# Substitutions in a minibinder against a PadR domain

The target was the transcription regulator PadR N-terminal domain-containing protein from Pandoraea anapnoica, possibly represented here by one domain.

Target sequence: MSDSISTQLKKGVLDLCVLALLEKGDSYAYDISRNLAKAVDMREGTIYPLMRRLEAEGLIESYMQASAGGPSRKYYRLKPAGQASLRAQISEWKHFVESVNQVLGANA

Starting 84-residue minibinder: QVTLLDLKIKFTKDGTITVVVIDGDEAEVEYEEPDVAYVEIEKEDGSIVYILIKQKGNTATFEIYVEDKDGNTTYYTAEAELAQ

Structure prediction before any mutation:
């Protein structure tokens, strides 16, 4: 059975995935993009406009931290509004997926 | 009419990016990994350019994401060979 995920299907979940990764721990944008690229086959550079938008919306915030053996790195962390948004988006995603699966399963 | 960016990048011998010049202006570099850098430029026309730069062996690859003032986005890729 082959799996195929179109770019259009992936577009709807990127915000959710970023917030979910940050709920697990603070991280930097490139690390987040590598984890997402493994899961949803996205271009790594698409993370940067997304992080800018999430920060502008007050869902995440950034800070600088020295990294071992290198220059300072920008880290992001989830804000309380971001955690609330994550919960809401998870609920909406689950409902959407259940609705789609009902249609697909009903016709299988 | 679409105009390509005039992008110039300087590397150390071990591949660390030290200088990025975009359309004649030197950009501030954010380091993600020793071989991965990020540059963000807000242009006077209100567009934002996002550039992810990665060294892979003797090459550098570029993912360029341009968001204009209206929110429209365009994606470009590029490669360059490093002199080592």
């Amino acid at each position: 059975m082959s799996d195929s995920i179109s770019t259009q299907l992936k577009k709807g979940v990127l915000d959710l995935c970023v917030l979910a990764l940050l709920e697990k721990g603070d991280s930097y944008a490139y690390d987040i993009s590598r984890n997402l690229a493994k899961a949803v086959d996205m271009r790594e550079g698409t993370i940067y406009p997304l992080m800018r938008r999430l920060e502008a919306e007050g869902l995440i915030e950034s800070y600088m931290q020295a990294s071992a053996g290198g220059p300072s790195r920008k880290y992001y962390r989830l804000k309380p509004a971001g955690q609330a948004s994550l919960r809401a988006q998870i609920s909406e995603w689950k409902h959407f997926v259940e609705s789609v699966n009902q249609v697909l399963g009903a016709n299988a | 009419q679409v105009t390509l960016l005039d992008l110039k990048i300087k590397f150390t011998k071990d591949g660390t990016i030290t200088v990025v010049v975009i359309d004649g202006d030197e950009a501030e570099v954010e380091y993600e990994e020793p071989d991965v850098a990020y540059v963000e430029i807000e242009k006077e026309d209100g567009s934002i350019v996002y550039i992810l730069i990665k060294q892979k062996g003797n090459t550098a690859t570029f993912e360029i994401y341009v968001e204009d003032k209206d929110g429209n986005t365009t994606y470009y890729t590029a490669e360059a060979e490093l002199a080592q």

The site on the target comprised helical residues A29, Y30, R34, E44, G45, T46, Y48, P49 and R52, strand residues R73 and K74, and loop residues Y28, R43, P71 and S72. The binder faced it with strands 3 to 7. Every structure and binding outcome described here was computed, not measured. Each variant was made from, and compared with, the best design so far, called the reference.

Variant 1. From what the model said, Y31W, E63Y and Y75D likely diminished binding. Binder W31 lay against target P71 as the tyrosine had, and D75 replaced packing on target R43 with a salt bridge. Y63 lost the glutamate's hydrogen bond to the target G45 backbone and found no lasting partner, a loss that may have outweighed the new charge pair.

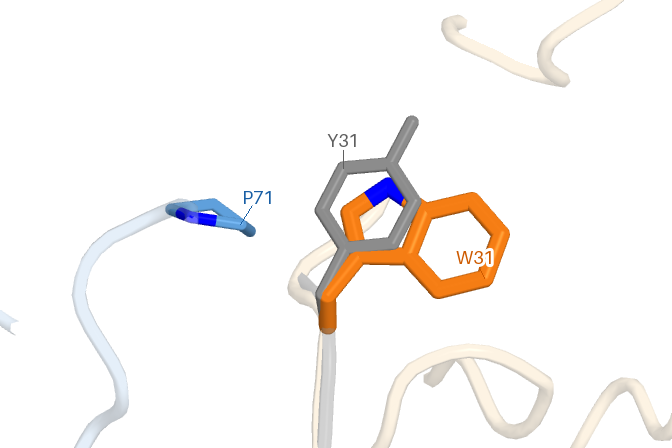
Y31W beside target P71, with the old side chain gray, the new one orange and target residues blue. Each close-up shows one of several predicted models, with close polar atoms joined by dashes; only those that persist from model to model count as bonds in the text.

Variant 2. Y38R, K54R and Y75F were predicted to weaken binding. Binder R54 kept the salt bridge to target E44 and hydrogen-bonded to Y30, while F75 still rested on target R43. R38 stayed on target Y48 and bonded to Y76, but brought positive charge near K74, a possible source of repulsion. Binder E32 also lost its packing against target Y28.

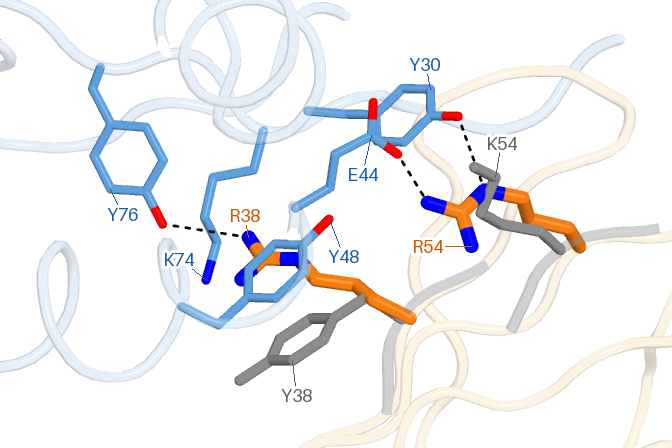
K54R and Y38R with target Y30, E44, Y48, K74 and Y76.

Variant 3. With E32Q and T61D, the modelled binder held the target more firmly. On strand 3, Q32 gave up packing on target Y28 but kept its hydrogen bonds to Y48 and R73 and added one to the Y30 backbone. An amide can donate a hydrogen bond where a carboxylate cannot, which may explain the gain. Binder Y31 also reached target R73, and binder Y65 bonded to target T46. D61 made no stable contact, though its contribution could not be separated. This variant became the reference.

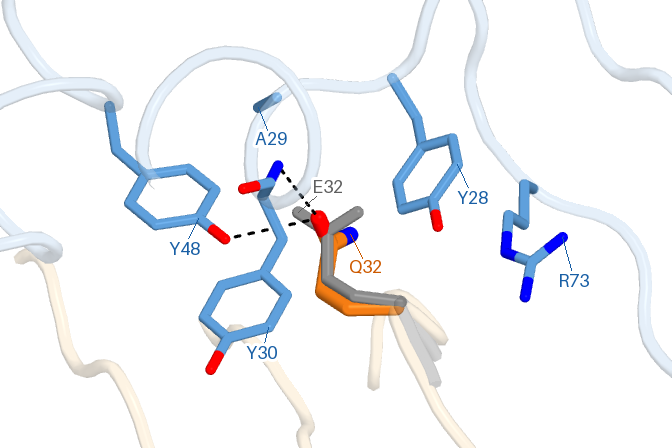
E32Q with target Y28, A29, Y30, Y48 and R73.

Variant 4. All told, the E42R, Y50T and E63I variant was predicted to bind far more weakly. On strand 5, binder Y50 had covered target Y48, P49 and R52, whereas the small threonine only grazed R52. R42 turned a salt bridge with that arginine into a meeting of like charges. I63 traded the bond to the target G45 backbone for packing on E44. Lost coverage and repulsion plausibly outweighed new polar contacts from binder Y38 and E67 to target R52.

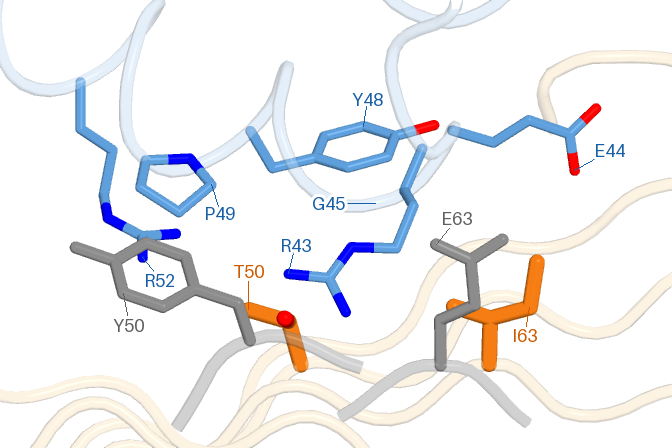
Y50T and E63I with target E44, G45, Y48, P49 and R52.

Variant 5. According to the structural model, Y50M and Y65N left binding essentially unaffected. Binder M50 still reached target P49 and R52 but not Y48, and binder E42 lost its salt bridge. N65 left target T46, bonded to the G45 backbone and touched P49. Gains and losses may have cancelled, and the reference was retained.

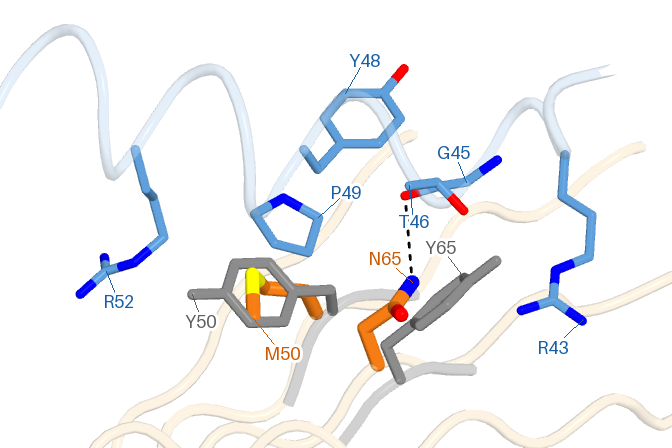
Y65N and Y50M with target G45, T46, Y48, P49 and R52.

Variant 6. It seemed that Y31F and E42I left predicted affinity about where it was. Binder F31 kept both contacts, with target P71 and R73, suggesting that the hydroxyl mattered little. I42 only brushed target R52, so the former salt bridge appeared dispensable, perhaps because binder E40 supplied another. Neither substitution was kept.

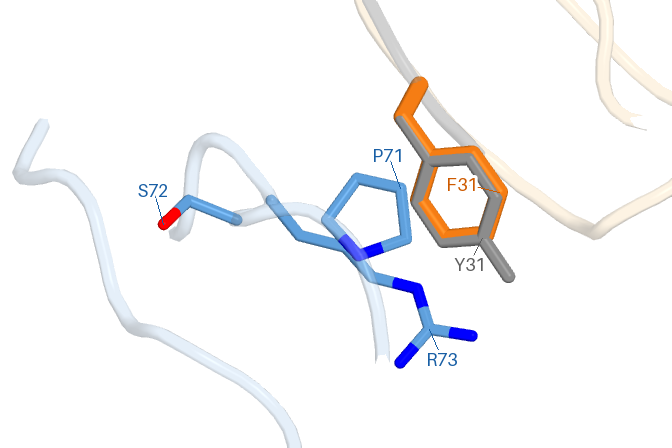
Y31F with target P71, S72 and R73.

Variant 7. By the model's account, Y31L, Y50I and E63I likely diminished binding greatly. The binder could not be placed reliably, so no new contacts could be read. The substitutions removed rings that had met target P71 and R73 and covered Y48, P49 and R52, along with a hydrogen bond to G45. Aliphatic side chains apparently could not replace all of these together.

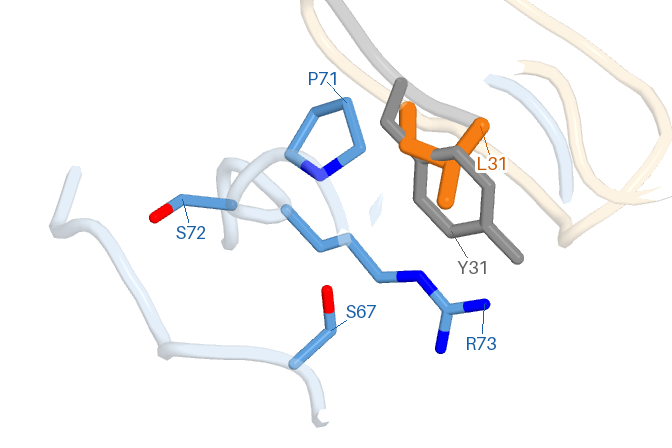
Y31L with target S67, P71, S72 and R73.

Variant 8. G15D, F62M and Y65N strengthened predicted binding. On strand 6, binder Y65 had lain over target G45 and T46, bonding to the latter. N65 instead bonded to the G45 backbone and packed against P49, while binder E63 also settled onto G45. A small amide may suit the backbone that glycine leaves exposed. However, Y65N had brought no net gain alongside Y50M, and D15 and M62, though without lasting target contacts, could have helped indirectly. All three entered the reference.

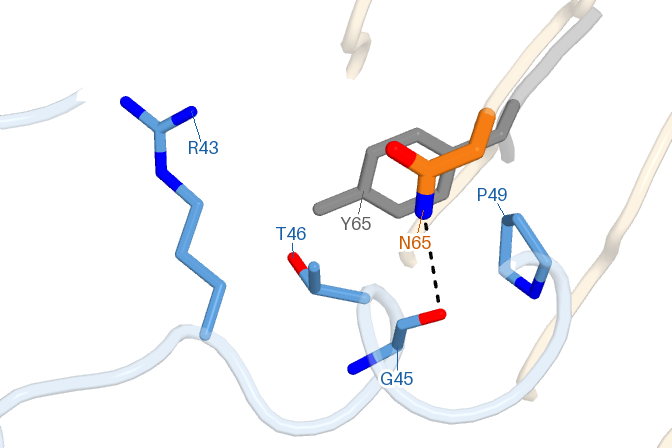
Y65N with target R43, G45, T46 and P49.

Variant 9. With Y38W and E63D, the modelled binder held the target much less firmly. On strand 4, W38 spread beyond target Y48 to G45 and I47, and D63 gained a salt bridge with target R43. However, binder Q32 lost its packing and hydrogen bond to target Y48, which binder E30 took over, and binder E42 lost its salt bridge. The larger ring or shorter acid may have shifted a well-fitted arrangement.

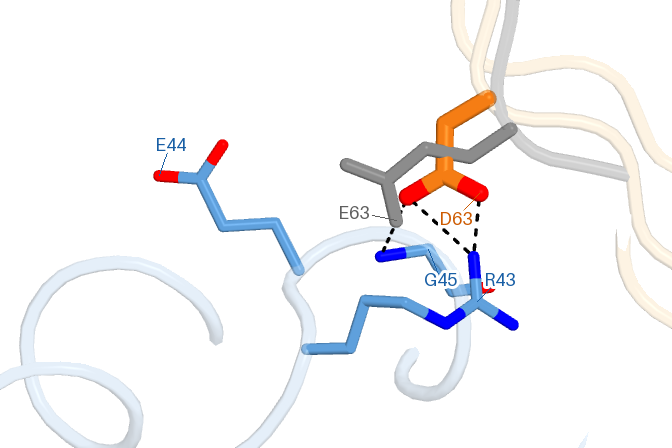
E63D with target R43, E44 and G45.

Variant 10. Overall, the I17K, Y31F and E79T variant was expected to bind more weakly. Binder F31 kept target P71 but lost R73, and positions 17 and 79 had no persistent target contact before or after. Since Y31F had been tolerated in variant 6, an indirect effect of the other substitutions seemed possible.

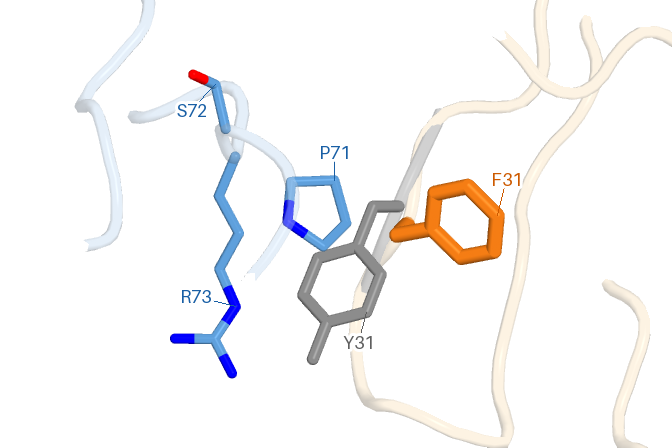
Y31F beside target P71, S72 and R73.

Variant 11. In the structural model, L52S, K54P and E63L decreased binding sharply, and no dependable arrangement of the complex emerged. Binder L52 had nestled among target Y30, E44, G45 and Y48, with K54 pairing with target E44 and E63 bonding to target G45. Serine offers little nonpolar surface, proline can disrupt a strand, and leucine's side chain cannot hydrogen-bond, so any of them could have contributed.

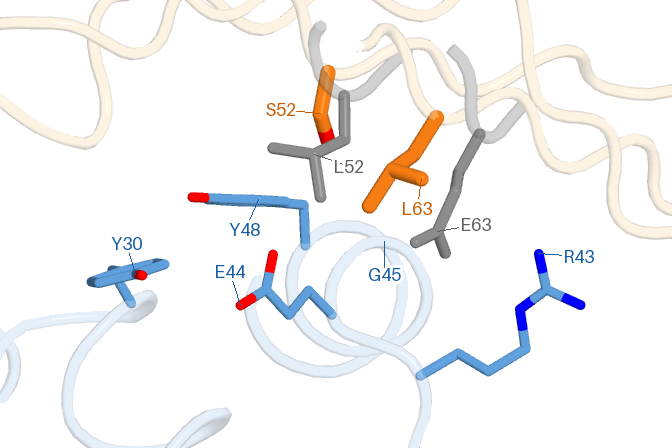
L52S and E63L with target Y30, R43, E44, G45 and Y48.

Variant 12. Y31F and T59I appeared to leave computed affinity roughly where it was. Binder F31 preserved the packing on target P71 and R73, again suggesting that the ring sufficed. Position 59, on strand 6, formed no lasting contact with either side chain. The reference stayed the same.

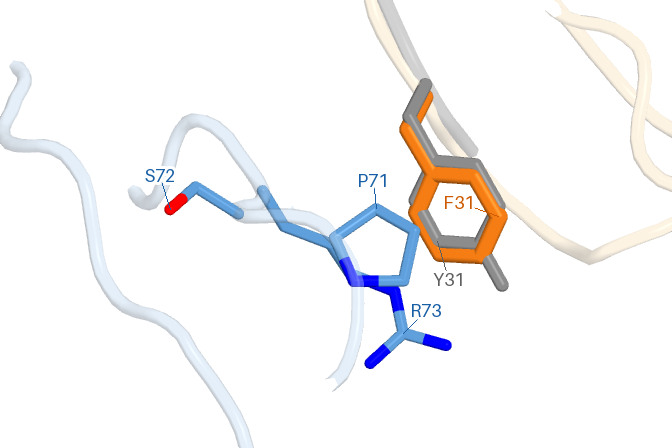
Y31F near target P71, S72 and R73.

Variant 13. Judging by the model, L52G and E63K likely diminished binding severely. No trustworthy pose was obtained. Glycine removed the binder side chain that had met target Y30 and Y48, and it generally favors strands poorly. Lysine might have complemented target E44 but could also repel R43, and any benefit did not rescue the pair.

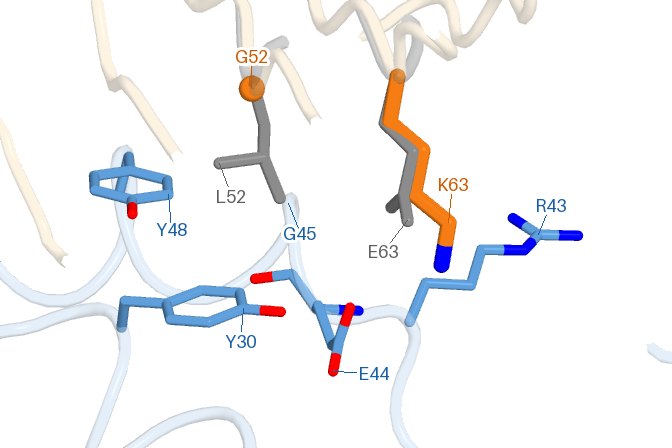
E63K and L52G laid onto the earlier design's pose, with target Y30, R43, E44, G45 and Y48.

Variant 14. Binder substitutions V2Y, E44D and A60L weakened computed binding. None of these positions, two in loops and one on strand 6, steadily touched the target before or after. Binder Y31 lost its contact with target R73, but the contacts did not otherwise explain the result.

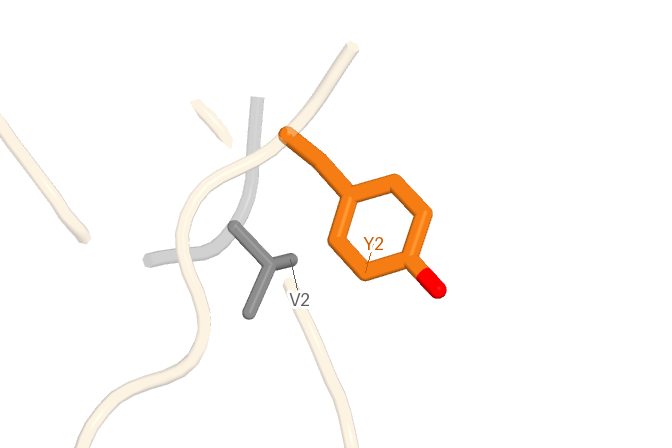
V2Y with the old binder laid onto the new pose and no target residue close enough to draw.

Variant 15. With V36Y and Y75D, the binder was predicted to hold the target far less firmly, and its placement was uncertain. On strand 4, V36 had fitted against target Y30, where a tyrosine may have been too bulky. Y75D removed the ring that lay on target R43. It had also featured in variant 1, but neither variant isolated its effect.

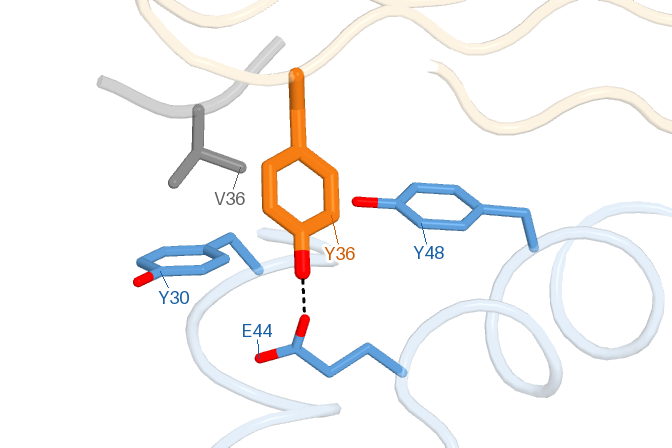
V36Y with target Y30, E44 and Y48.

Variant 16. All told, the I48M and L52V variant bound much more weakly in the model. Binder M48 maintained contact with target R52. V52 retained only target Y48, losing Y30, E44 and G45, while binder N65 lost its bond to G45 and E63 its packing there. Valine was plausibly too short to fill the leucine's space.

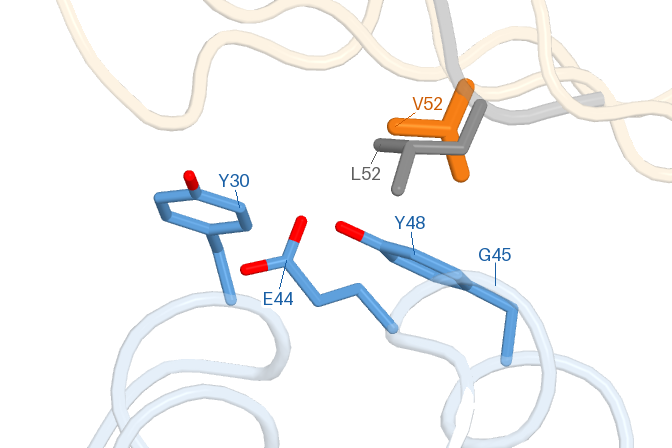
L52V with target Y30, E44, G45 and Y48.

Variant 17. According to the model, Q32H and A60L decreased binding. Binder H32 kept most of the glutamine's contacts and reached target Y28, but lacked the bond to the Y30 backbone. Nearby, binder E30 exchanged its salt bridge and packing with target K74 for a backbone hydrogen bond, and Y31 lost target R73. The ring may have displaced strand 3, although A60L, off the interface and shared with variant 14, could also have been responsible.

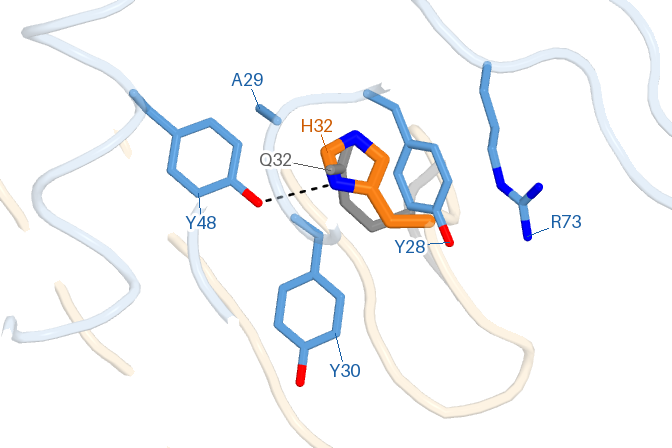
Q32H with target Y28, A29, Y30, Y48 and R73.

Variant 18. It seemed that I48V and L52V left predicted affinity lower. Binder V48 still touched target R52, while V52 again reached only target Y48. Binder E63 and N65 lost packing on target G45 and P49, respectively. This again implicated the shorter side chain at 52, though the decline was milder than in variant 16.

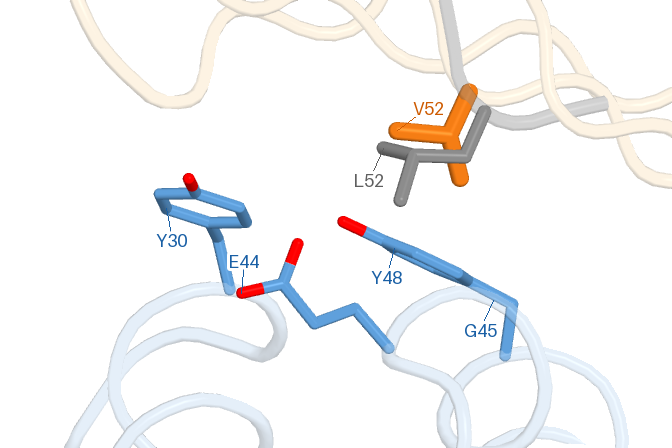
L52V beside target Y30, E44, G45 and Y48.

Variant 19. From what the model said, E40M and K54F likely diminished binding. Binder M40 packed against target R52 and F54 against target Y30, replacing the salt bridges to R52 and E44. Nonpolar contact apparently did not compensate for losing both charge pairs.

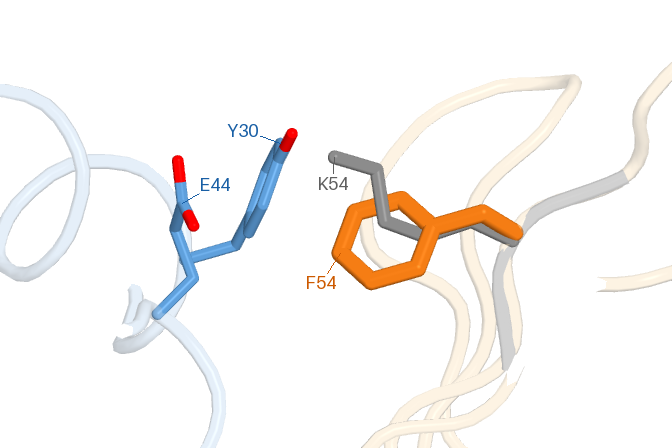
K54F with target Y30 and E44.

The best design overall was variant 8, which carried G15D, E32Q, T61D, F62M and Y65N. It was predicted to bind better than the start, with a confidently modelled interface.

Final sequence: QVTLLDLKIKFTKDDTITVVVIDGDEAEVEYQEPDVAYVEIEKEDGSIVYILIKQKGNTADMEINVEDKDGNTTYYTAEAELAQ

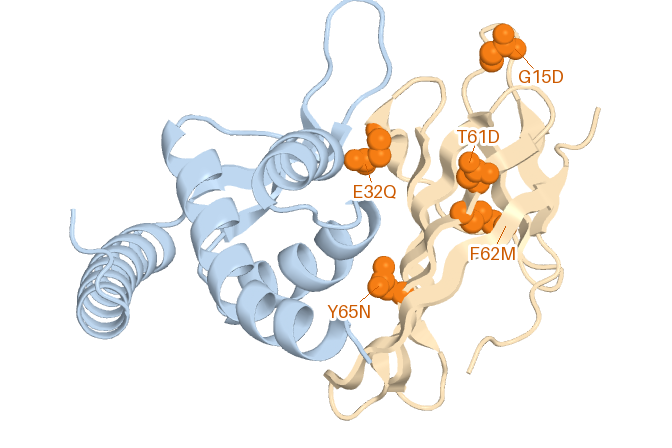
The final complex, with the target pale blue, the binder pale orange and side chains that differ from the start as orange spheres.

The predictions favored a binder with a closely fitted nonpolar center: leucine at 52 against target Y30 and Y48, compact V36 on target Y30, Y38 on target Y48, and a long or aromatic side chain at 50 over target P49 and R52. Around it they favored amides at 32 and 65, bonding to the target backbone at Y30 and G45, although both arrived with other substitutions. Binder E30, E33, E40 and K54 complemented target K74, R34 and R73, R52, and E44, respectively, while rings at 31 and 75 covered target P71 and R43. The binder's Y31 hydroxyl and E42 salt bridge appeared optional.

The predictions disfavored combinations that shrank binder residue 52, put a beta-branched residue at 50, enlarged 36 or 38, placed positive charge near target R52 or K74, or removed the charges at 40 and 54 together. They also favored keeping binder E63 despite its proximity to target E44: every variant that replaced it fared worse, though none changed it alone.